Mutating a minibinder against a bacterial polymer-forming cytoskeletal protein

The surface covered by this 75-residue minibinder lay toward the C-terminal end of its target, a bacterial polymer-forming cytoskeletal protein, where β-strands and loops present exposed backbone, hydrophobic side chains and scattered charges. Every structure and outcome described here came from computation, and none was measured in an assay.

The target sequence was: MKKTKDEINAFLGKDTEFEGKFSFTGAVRVDGKISGEIFSNGTLIVGESAAIKAQIHVADIIISGEVHGDILAEKKIEITVPGKLFGNIKTPKLVLEEGVIFEGNCKMKNLKQETEKDTALSPKKTEGLSVLK

The starting binder was: NEEEEELEEVIIEFGGMSFIFRLKSALQRKEFPDGRILFRAKGRVYFLYRDKNGIPQLNSFPSEEEFEEFEKKLQ

A model of the two together, with the target as the first chain:
């Protein structure tokens, strides 16, 4: 599922294939195949038909397709059905929807810009989520 | 929620890392005395722990068998 279909700065369409080093800013949606390396300070959206085999360094990534490789996401990795991720990842925030496949290891990003200090974590019990209770 | 499906978010803060699992079914959860946390959903196993350097980590396994093999290596 995509966030919004009108918010994409660029996209790689279904049935296309790209090999190489891909860099961008803003939000980019991929629906085709990419192998190699992906770098951005923005958001990568991996559509349901996409197949990515790459080392990925972005701020945010939303995976609804298939990704093989290692991902460093400065802010968030989110995997939504029917997404599949095979590889190791680093991020301060990992969101998984029931039914996705994530096979690998997730580590806390080793460098939190500010201080991930042992600052006490605020209880996150807000809105309609009472799972913490 | 209600009418459609019970859509729940389980939010775990673990060493500065936020792990959020959105689910429609119940998540089986086990916490170990040393602070490690195990989750089970749809046959998959998710394991939250700290490595030797204290770095928070999460591993995902396609089955209990694979988790058990991993756990043996940690002990």
């Amino acid at each position: 599922m995509k966030k919004t279909k009108d918010e994409i700065n660029a996209f790689l369409g279904k049935d296309t294939e790209f090999e190489g080093k891909f860099s961008f800013t803003g939000a980019v949606r991929v629906d085709g195949k990419i192998s190699g390396e992906i770098f951005s300070n923005g958001t990568l959206i991996v559509g349901e038909s996409a197949a990515i085999k790459a080392q990925i360094h972005v701020a945010d990534i939303i995976i609804s397709g298939e990704v093989h490789g290692d991902i460093l996401a400065e802010k968030k990795i989110e995997i939504t059905v029917p997404g599949k991720l095979f590889g190791n990842i680093k991020t301060p925030k990992l969101v998984l929807e029931e039914g996705v496949i994530f096979e690998g290891n997730c580590k806390m990003k080793n460098l939190k810009q500010e201080t991930e200090k042992d600052t006490a974590l605020s209880p996150k019990k807000t809105e309609g989520l009472s799972v913490l209770k | 929620n209600e009418e459609e499906e019970e859509l729940e978010e389980v939010i775990i803060e673990f060493g500065g890392m936020s792990f959020i699992f959105r689910l429609k079914s119940a998540l089986q959860r086990k916490e170990f005395p040393d602070g490690r946390i195990l989750f089970r959903a749809k046959g998959r196993v998710y394991f939250l722990y700290r490595d030797k350097n204290g770095i928070p980590q999460l591993n995902s396994f396609p089955s209990e068998e694979e988790f058990e093999e991993f756990e043996k290596k940690l002990q």

Residues belong to the binder unless assigned to the target. In the starting model, binder strand 2 paired with the target backbone from P92 to E98, and strand 6 with the stretch from G104 to M108. Each mutant was made from the best design so far and compared with it.

The L23R+L58Q+S60E substitutions greatly reduced predicted affinity. L23 had rested against target E98, while L58 and S60 had lain against target F102 and formed backbone hydrogen bonds with its C106 and G104. The mutant could not be placed reliably on the target. Polar or charged groups beside a phenylalanine may have been costly, but no single mutation could be blamed.

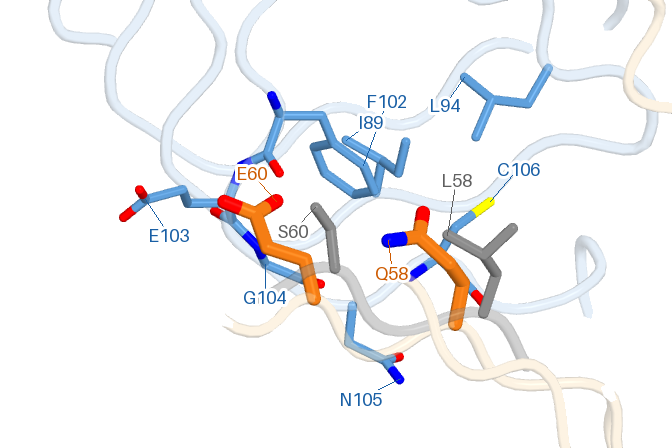
L58Q and S60E are overlaid on the earlier pose near target F102, G104 and C106, with old side chains gray, new ones orange and target residues blue. The close-ups each come from a single predicted structure, whose polar contacts are dashed; only those that persist from model to model count as bonds in the text.

With F14Y+G16D+N59F, the modelled interaction was undermined. F14 had only grazed target L121, and G16 target P92 and M108, whereas N59 had hydrogen-bonded to target N105. A phenylalanine side chain cannot make that bond, and aspartate restricts a loop more than glycine does. Either might have mattered, but the mutant gave no dependable pose to inspect.

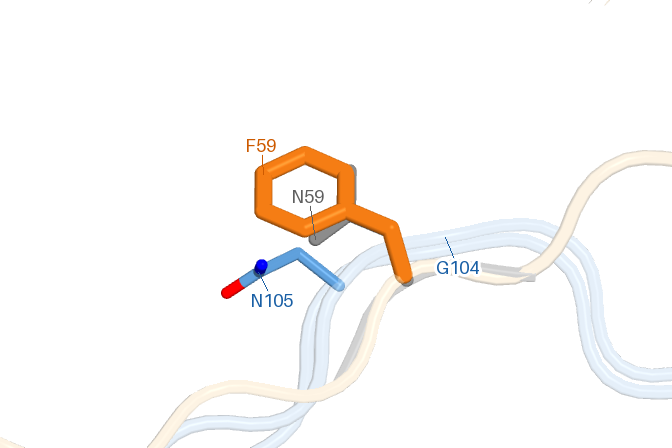
N59F is overlaid on the earlier pose beside target G104 and N105.

Predicted binding by G15R+L58W trailed far behind that of the best design so far. Loop residue G15 had brushed target M108, and L58 had sat against target F102. Again the complex was too uncertain to interpret. With both glutamine and tryptophan appearing in large losses, position 58 plausibly needed a medium-sized hydrophobic residue, although neither was tested alone.

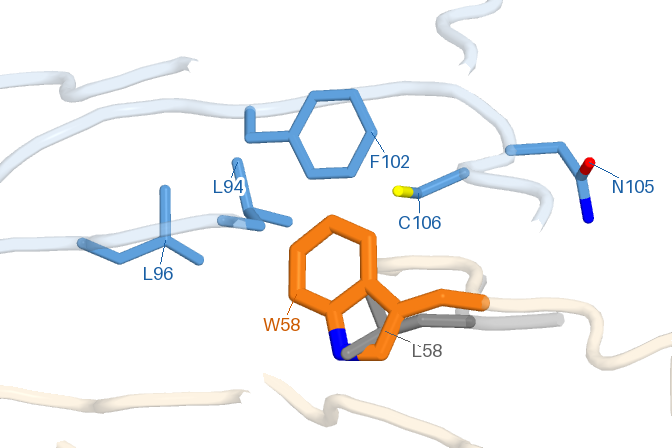
L58W is overlaid on the earlier pose among target L94, L96, F102 and C106.

Against the best design so far, E8R+K24P likely lost on binding. E8, in strand 1, had made only glancing contact with target V131, while the backbone of loop residue K24 had hydrogen-bonded to target E98. Proline lacks an amide hydrogen and constrains the chain, so it may have disturbed that loop. No reliable pose was available to confirm this.

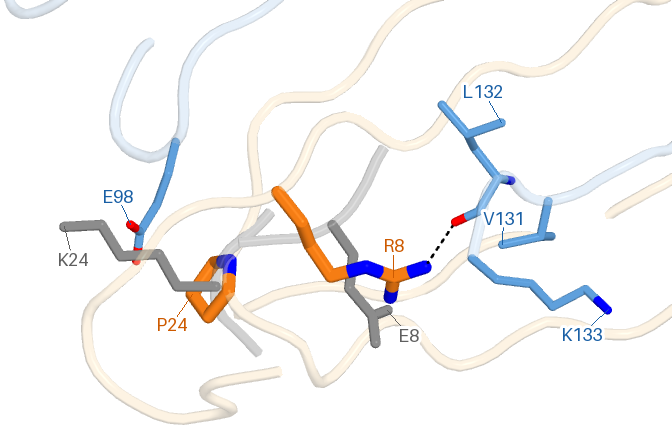
K24P and E8R are shown with target E98 and V131.

The M17Q+F19M+L23A mutant showed essentially unchanged predicted binding. Along strand 2, Q17 kept the methionine's contact with target M108 and added target P92, K109 and N110. M19 retained target L96 and exchanged target L94 for M108, while the short A23 scarcely reached target E98. The pose shifted, and contacts of S18 with target K93 and P56 with target M108 lapsed. Gains and losses may have cancelled, leaving the starting design in place.

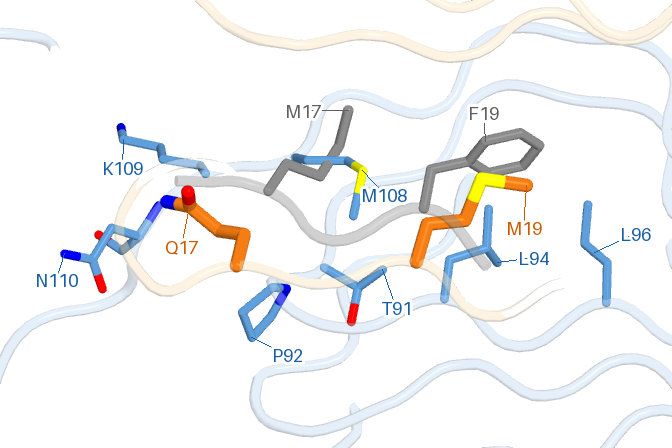
M17Q and F19M are shown near target P92, L94, L96, M108, K109 and N110.

The E8R+A41N substitutions greatly enhanced predicted affinity. A41, in strand 4, had made no consistent target contact, but N41 lay against target E98 and hydrogen-bonded to it, a natural role for an amide beside an acidic residue. R8 had no lasting partner. Elsewhere, L7 gained contact with target E97, and R44 lost its salt bridge to target E103. The contacts pointed toward N41, though this pair alone could not settle the credit. Both mutations were carried forward.

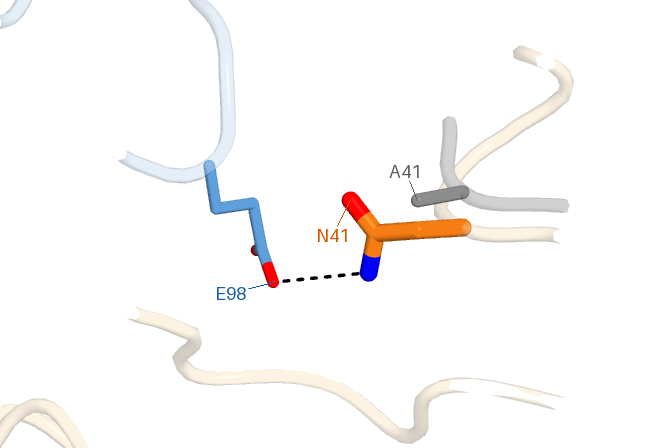
A41N is shown beside target E98.

Due to M17L+R44Y+Y49H, the computed interaction was weakened. L17 touched target P92 and M108, where methionine had touched K107 and M108. In strand 5, R44 had hydrogen-bonded to the backbone of target F102, whereas Y44 merely skimmed target V100 and I101. H49 lost the tyrosine's faint contact with target N105. The missing hydrogen bond offered one possible explanation, specific to this combination and pose.

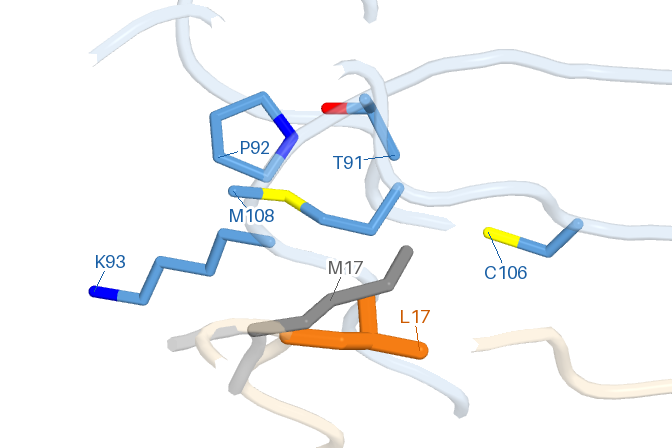
M17L is shown near target P92 and M108, with the old binder overlaid on the new pose.

Predicted binding by S60W resembled that of the best design so far. Serine had hydrogen-bonded to the backbone of target F102 and G104. Tryptophan gave up those bonds but spread across target I101, F102 and E103, and Y49 gained a hydrogen bond to target N105. This end of strand 6 apparently had room to trade polar bonding for broader packing. The mutation was not kept.

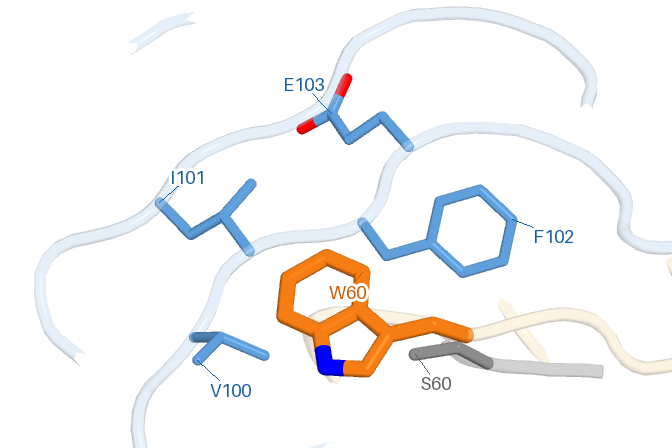
S60W is shown with target I101, F102 and E103.

Against the best design so far, L23Y likely won on binding. In that design L23 had only brushed target E98, whereas tyrosine settled against it. An aromatic ring can cover the methylene groups of glutamate while its hydroxyl remains suited to polar surroundings. F21 also gained contact with target E98, F19 with target L96 and L58 with target L94, although S60 lost its backbone bond to target G104. Closer packing across the site probably explained the gain, and Y23 was carried forward.

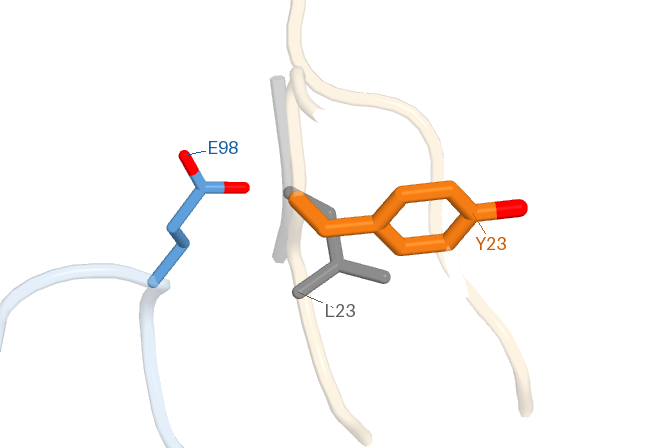
L23Y is shown beside target E98.

The R8E mutant showed about the same predicted binding. Neither side chain held a steady target contact, and the only loss elsewhere was the packing of R22 against target V95. Because this reversal isolated position 8, it suggested that A41N had supplied the earlier large gain and that K24P had caused the loss in its own pair. R8 stayed in the design.

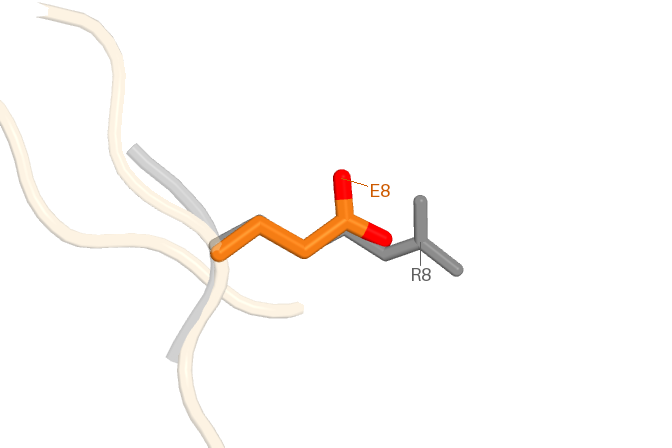
R8E is shown with no target residue near enough to draw.

The R22P+N59Q substitutions sharply reduced predicted affinity. R22 had formed a salt bridge with target E78, touched target V95 and paired with the backbone of target L96 and E98. P22 kept none of this. Q59 lost the hydrogen bond to target N105 and, in a different pose altogether, grazed target D15 and T16. Proline probably broke the strand pairing, though the longer amide at 59 may have contributed.

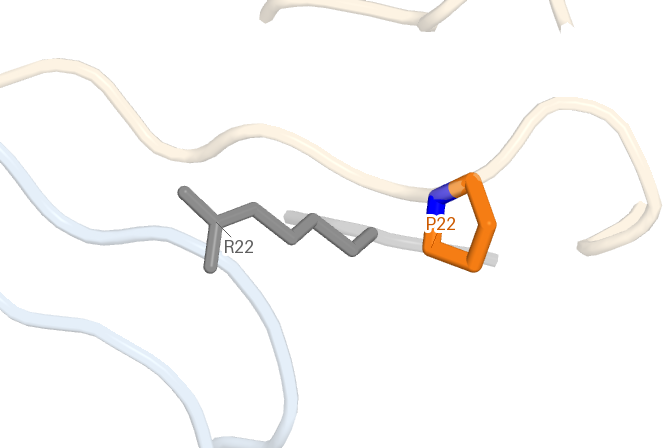
R22P is shown with the old binder overlaid on the new pose and no target residue near enough to draw.

With I20F, the modelled interaction was undermined. Like isoleucine, phenylalanine lay against target K93 and V95 and kept backbone bonds to target L94 and L96, so the contacts did not explain the loss. One possibility was that this strand position preferred a compact, β-branched side chain.

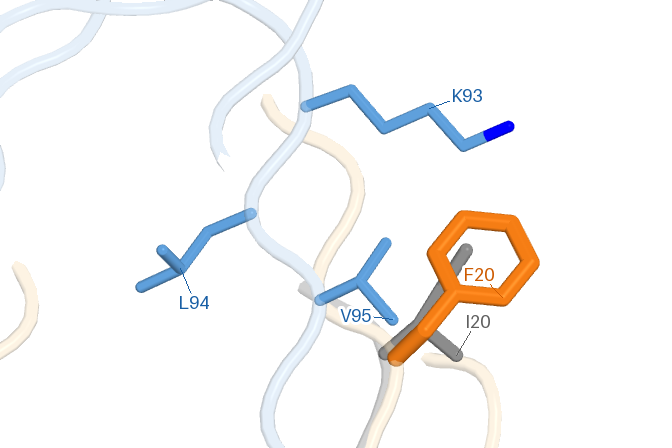
I20F is shown near target K93, L94 and V95, with the old binder overlaid on the new pose.

Predicted binding by S25K+Q57E fell short of the best design so far. Loop residue S25 had hydrogen-bonded to target E98 through both side chain and backbone, but K25 made no steady contact despite its complementary charge. In strand 6, E57 formed a salt bridge with target K107, yet positions 57 and 59 both lost their hydrogen bonds to target N105. The new charge pair apparently did not repay the lost bonds.

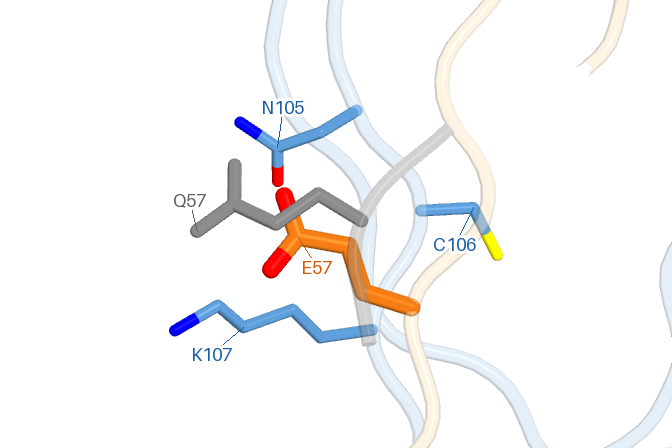
Q57E is shown with target N105, C106 and K107.

Against the best design so far, F21I+K42R+N59H likely lost on binding. F21 had covered target L96 and E98, while the smaller I21 hardly reached L96. Loop residue R42 added a salt bridge to target E98, but H59 lost the asparagine's hydrogen bond and only skirted target G104 and N105. As the pose shifted, L58 gained a backbone bond to target N105 and P56 lost one to target M108. Here too, an added salt bridge seemed insufficient to offset losses along the paired strands.

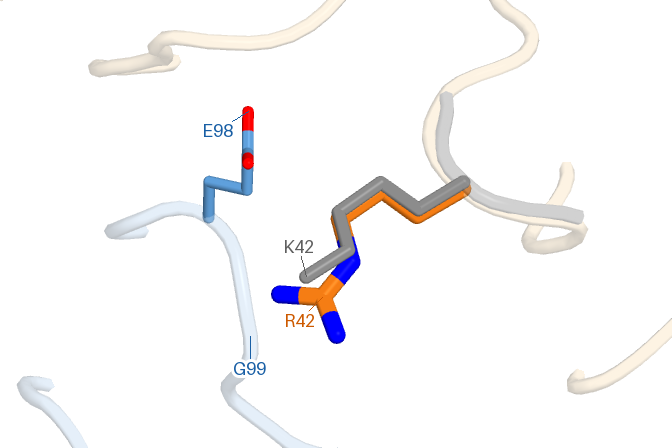
K42R is shown near target E98 and G99, with the old binder overlaid on the new pose.

The I12W+I20T+R44Y mutant showed better predicted binding. I12, in strand 1, had lacked a steady partner, whereas W12 lay against target P123 and K125, whose ring and aliphatic chain suit an aromatic face. T20, β-branched like isoleucine, retained the backbone bonds and contact with target V95 but released target K93. R44 had by then only grazed target V100 and F102, while Y44 rested against target I101 and E103 and hydrogen-bonded to the latter.

The pose shifted, and L7 and E9 gained backbone bonds to target S130 and G128, respectively, while S25 and N41 lost their bonds to target E98. Recruiting the target's C-terminal segment may have outweighed those losses, though no mutation could be credited alone. R44Y had earlier been part of a loss, so its value may have depended on its surroundings. All three mutations were carried forward.

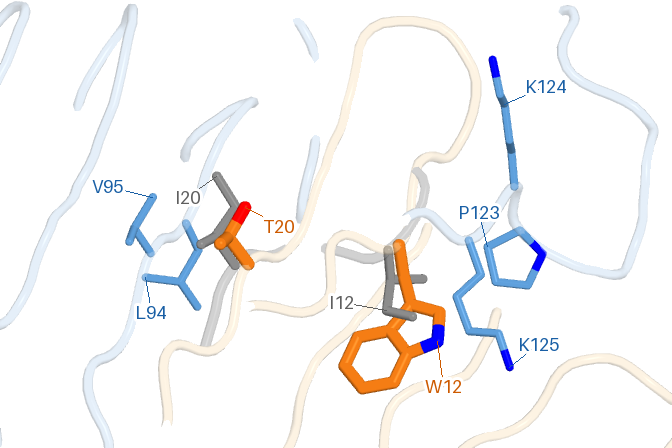
I20T and I12W are shown near target V95, P123 and K125, with the old binder overlaid on the new pose.

The E13D+F14W substitutions were roughly neutral for predicted affinity. D13 preserved the glutamate's backbone bond to target K124, and W14 lay against target P123 as phenylalanine had. Y23 gained a hydrogen bond to target E127, while M17 lost contact with target P92. These conservative strand 1 mutations apparently did the same work as the originals, and were not kept.

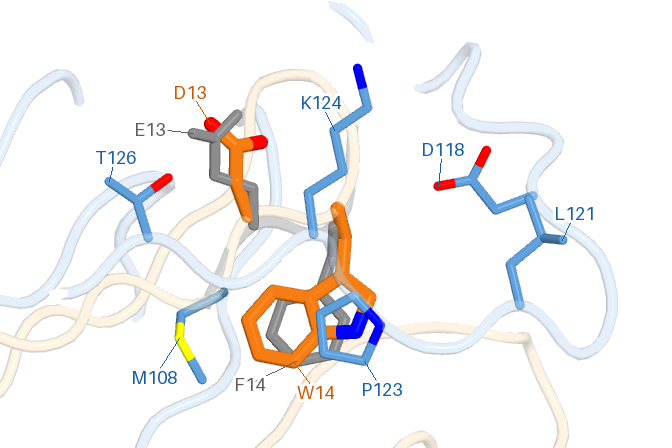
F14W and E13D are shown near target P123 and K124.

Due to S18Q+Y44K+R50K, the computed interaction was weakened. Q18 kept the backbone bonds to target P92 and L94 and added contact with target K93. K44 exchanged the tyrosine's contacts with target I101 and E103 for a bond to the backbone of target V100. In strand 5, R50 had formed a salt bridge with target D118 and bonded to the backbone of target A120, but lysine, lacking the branched guanidinium group, held neither. S25 and N41 regained their bonds to target E98, while L7 and E9 let go of target S130 and G128. This reversal supported the inference that holding the C-terminal segment mattered more than those bonds.

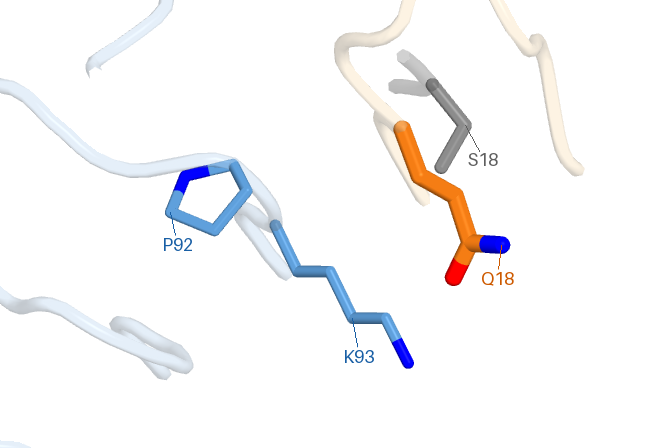
S18Q is shown beside target P92 and K93.

The best design overall therefore carried E8R+I12W+I20T+L23Y+A41N+R44Y. It had a confidently modelled interface and was predicted to bind far better than the starting design.

Its sequence was: NEEEEELREVIWEFGGMSFTFRYKSALQRKEFPDGRILFRNKGYVYFLYRDKNGIPQLNSFPSEEEFEEFEKKLQ

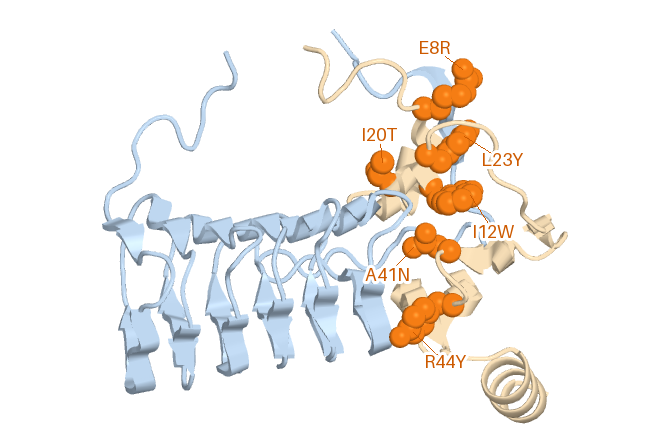
The final complex is shown with the target pale blue, the binder pale orange and side chains differing from the start as orange spheres.

The predictions favored a binder that paired its backbone with three target segments: strand 2 with P92 to E98, strand 6 with G104 to M108, and strand 1 with K124 to S130. Strand 2 did best with a compact β-branched residue at 20, aromatics at 21 and 23 near target L96 and E98, and R22 reaching target E78. Strand 6 did best with leucine at 58 against target F102 and with Q57 and N59 bonding to target N105. N41 suited the target's E98 to V100 loop, and the best combination placed W12 against target P123 and K125, Y44 against target I101 and E103, and R50 beside target D118.

Positions 8, 13, 14 and 60 tolerated the particular changes seen in neutral mutants. The predictions disfavored phenylalanine at 20 and, on the less certain evidence of combined mutations, proline at 22 or 24, polar or oversized residues at 58, replacement of N59, and salt bridges gained at the expense of existing hydrogen bonds and packing.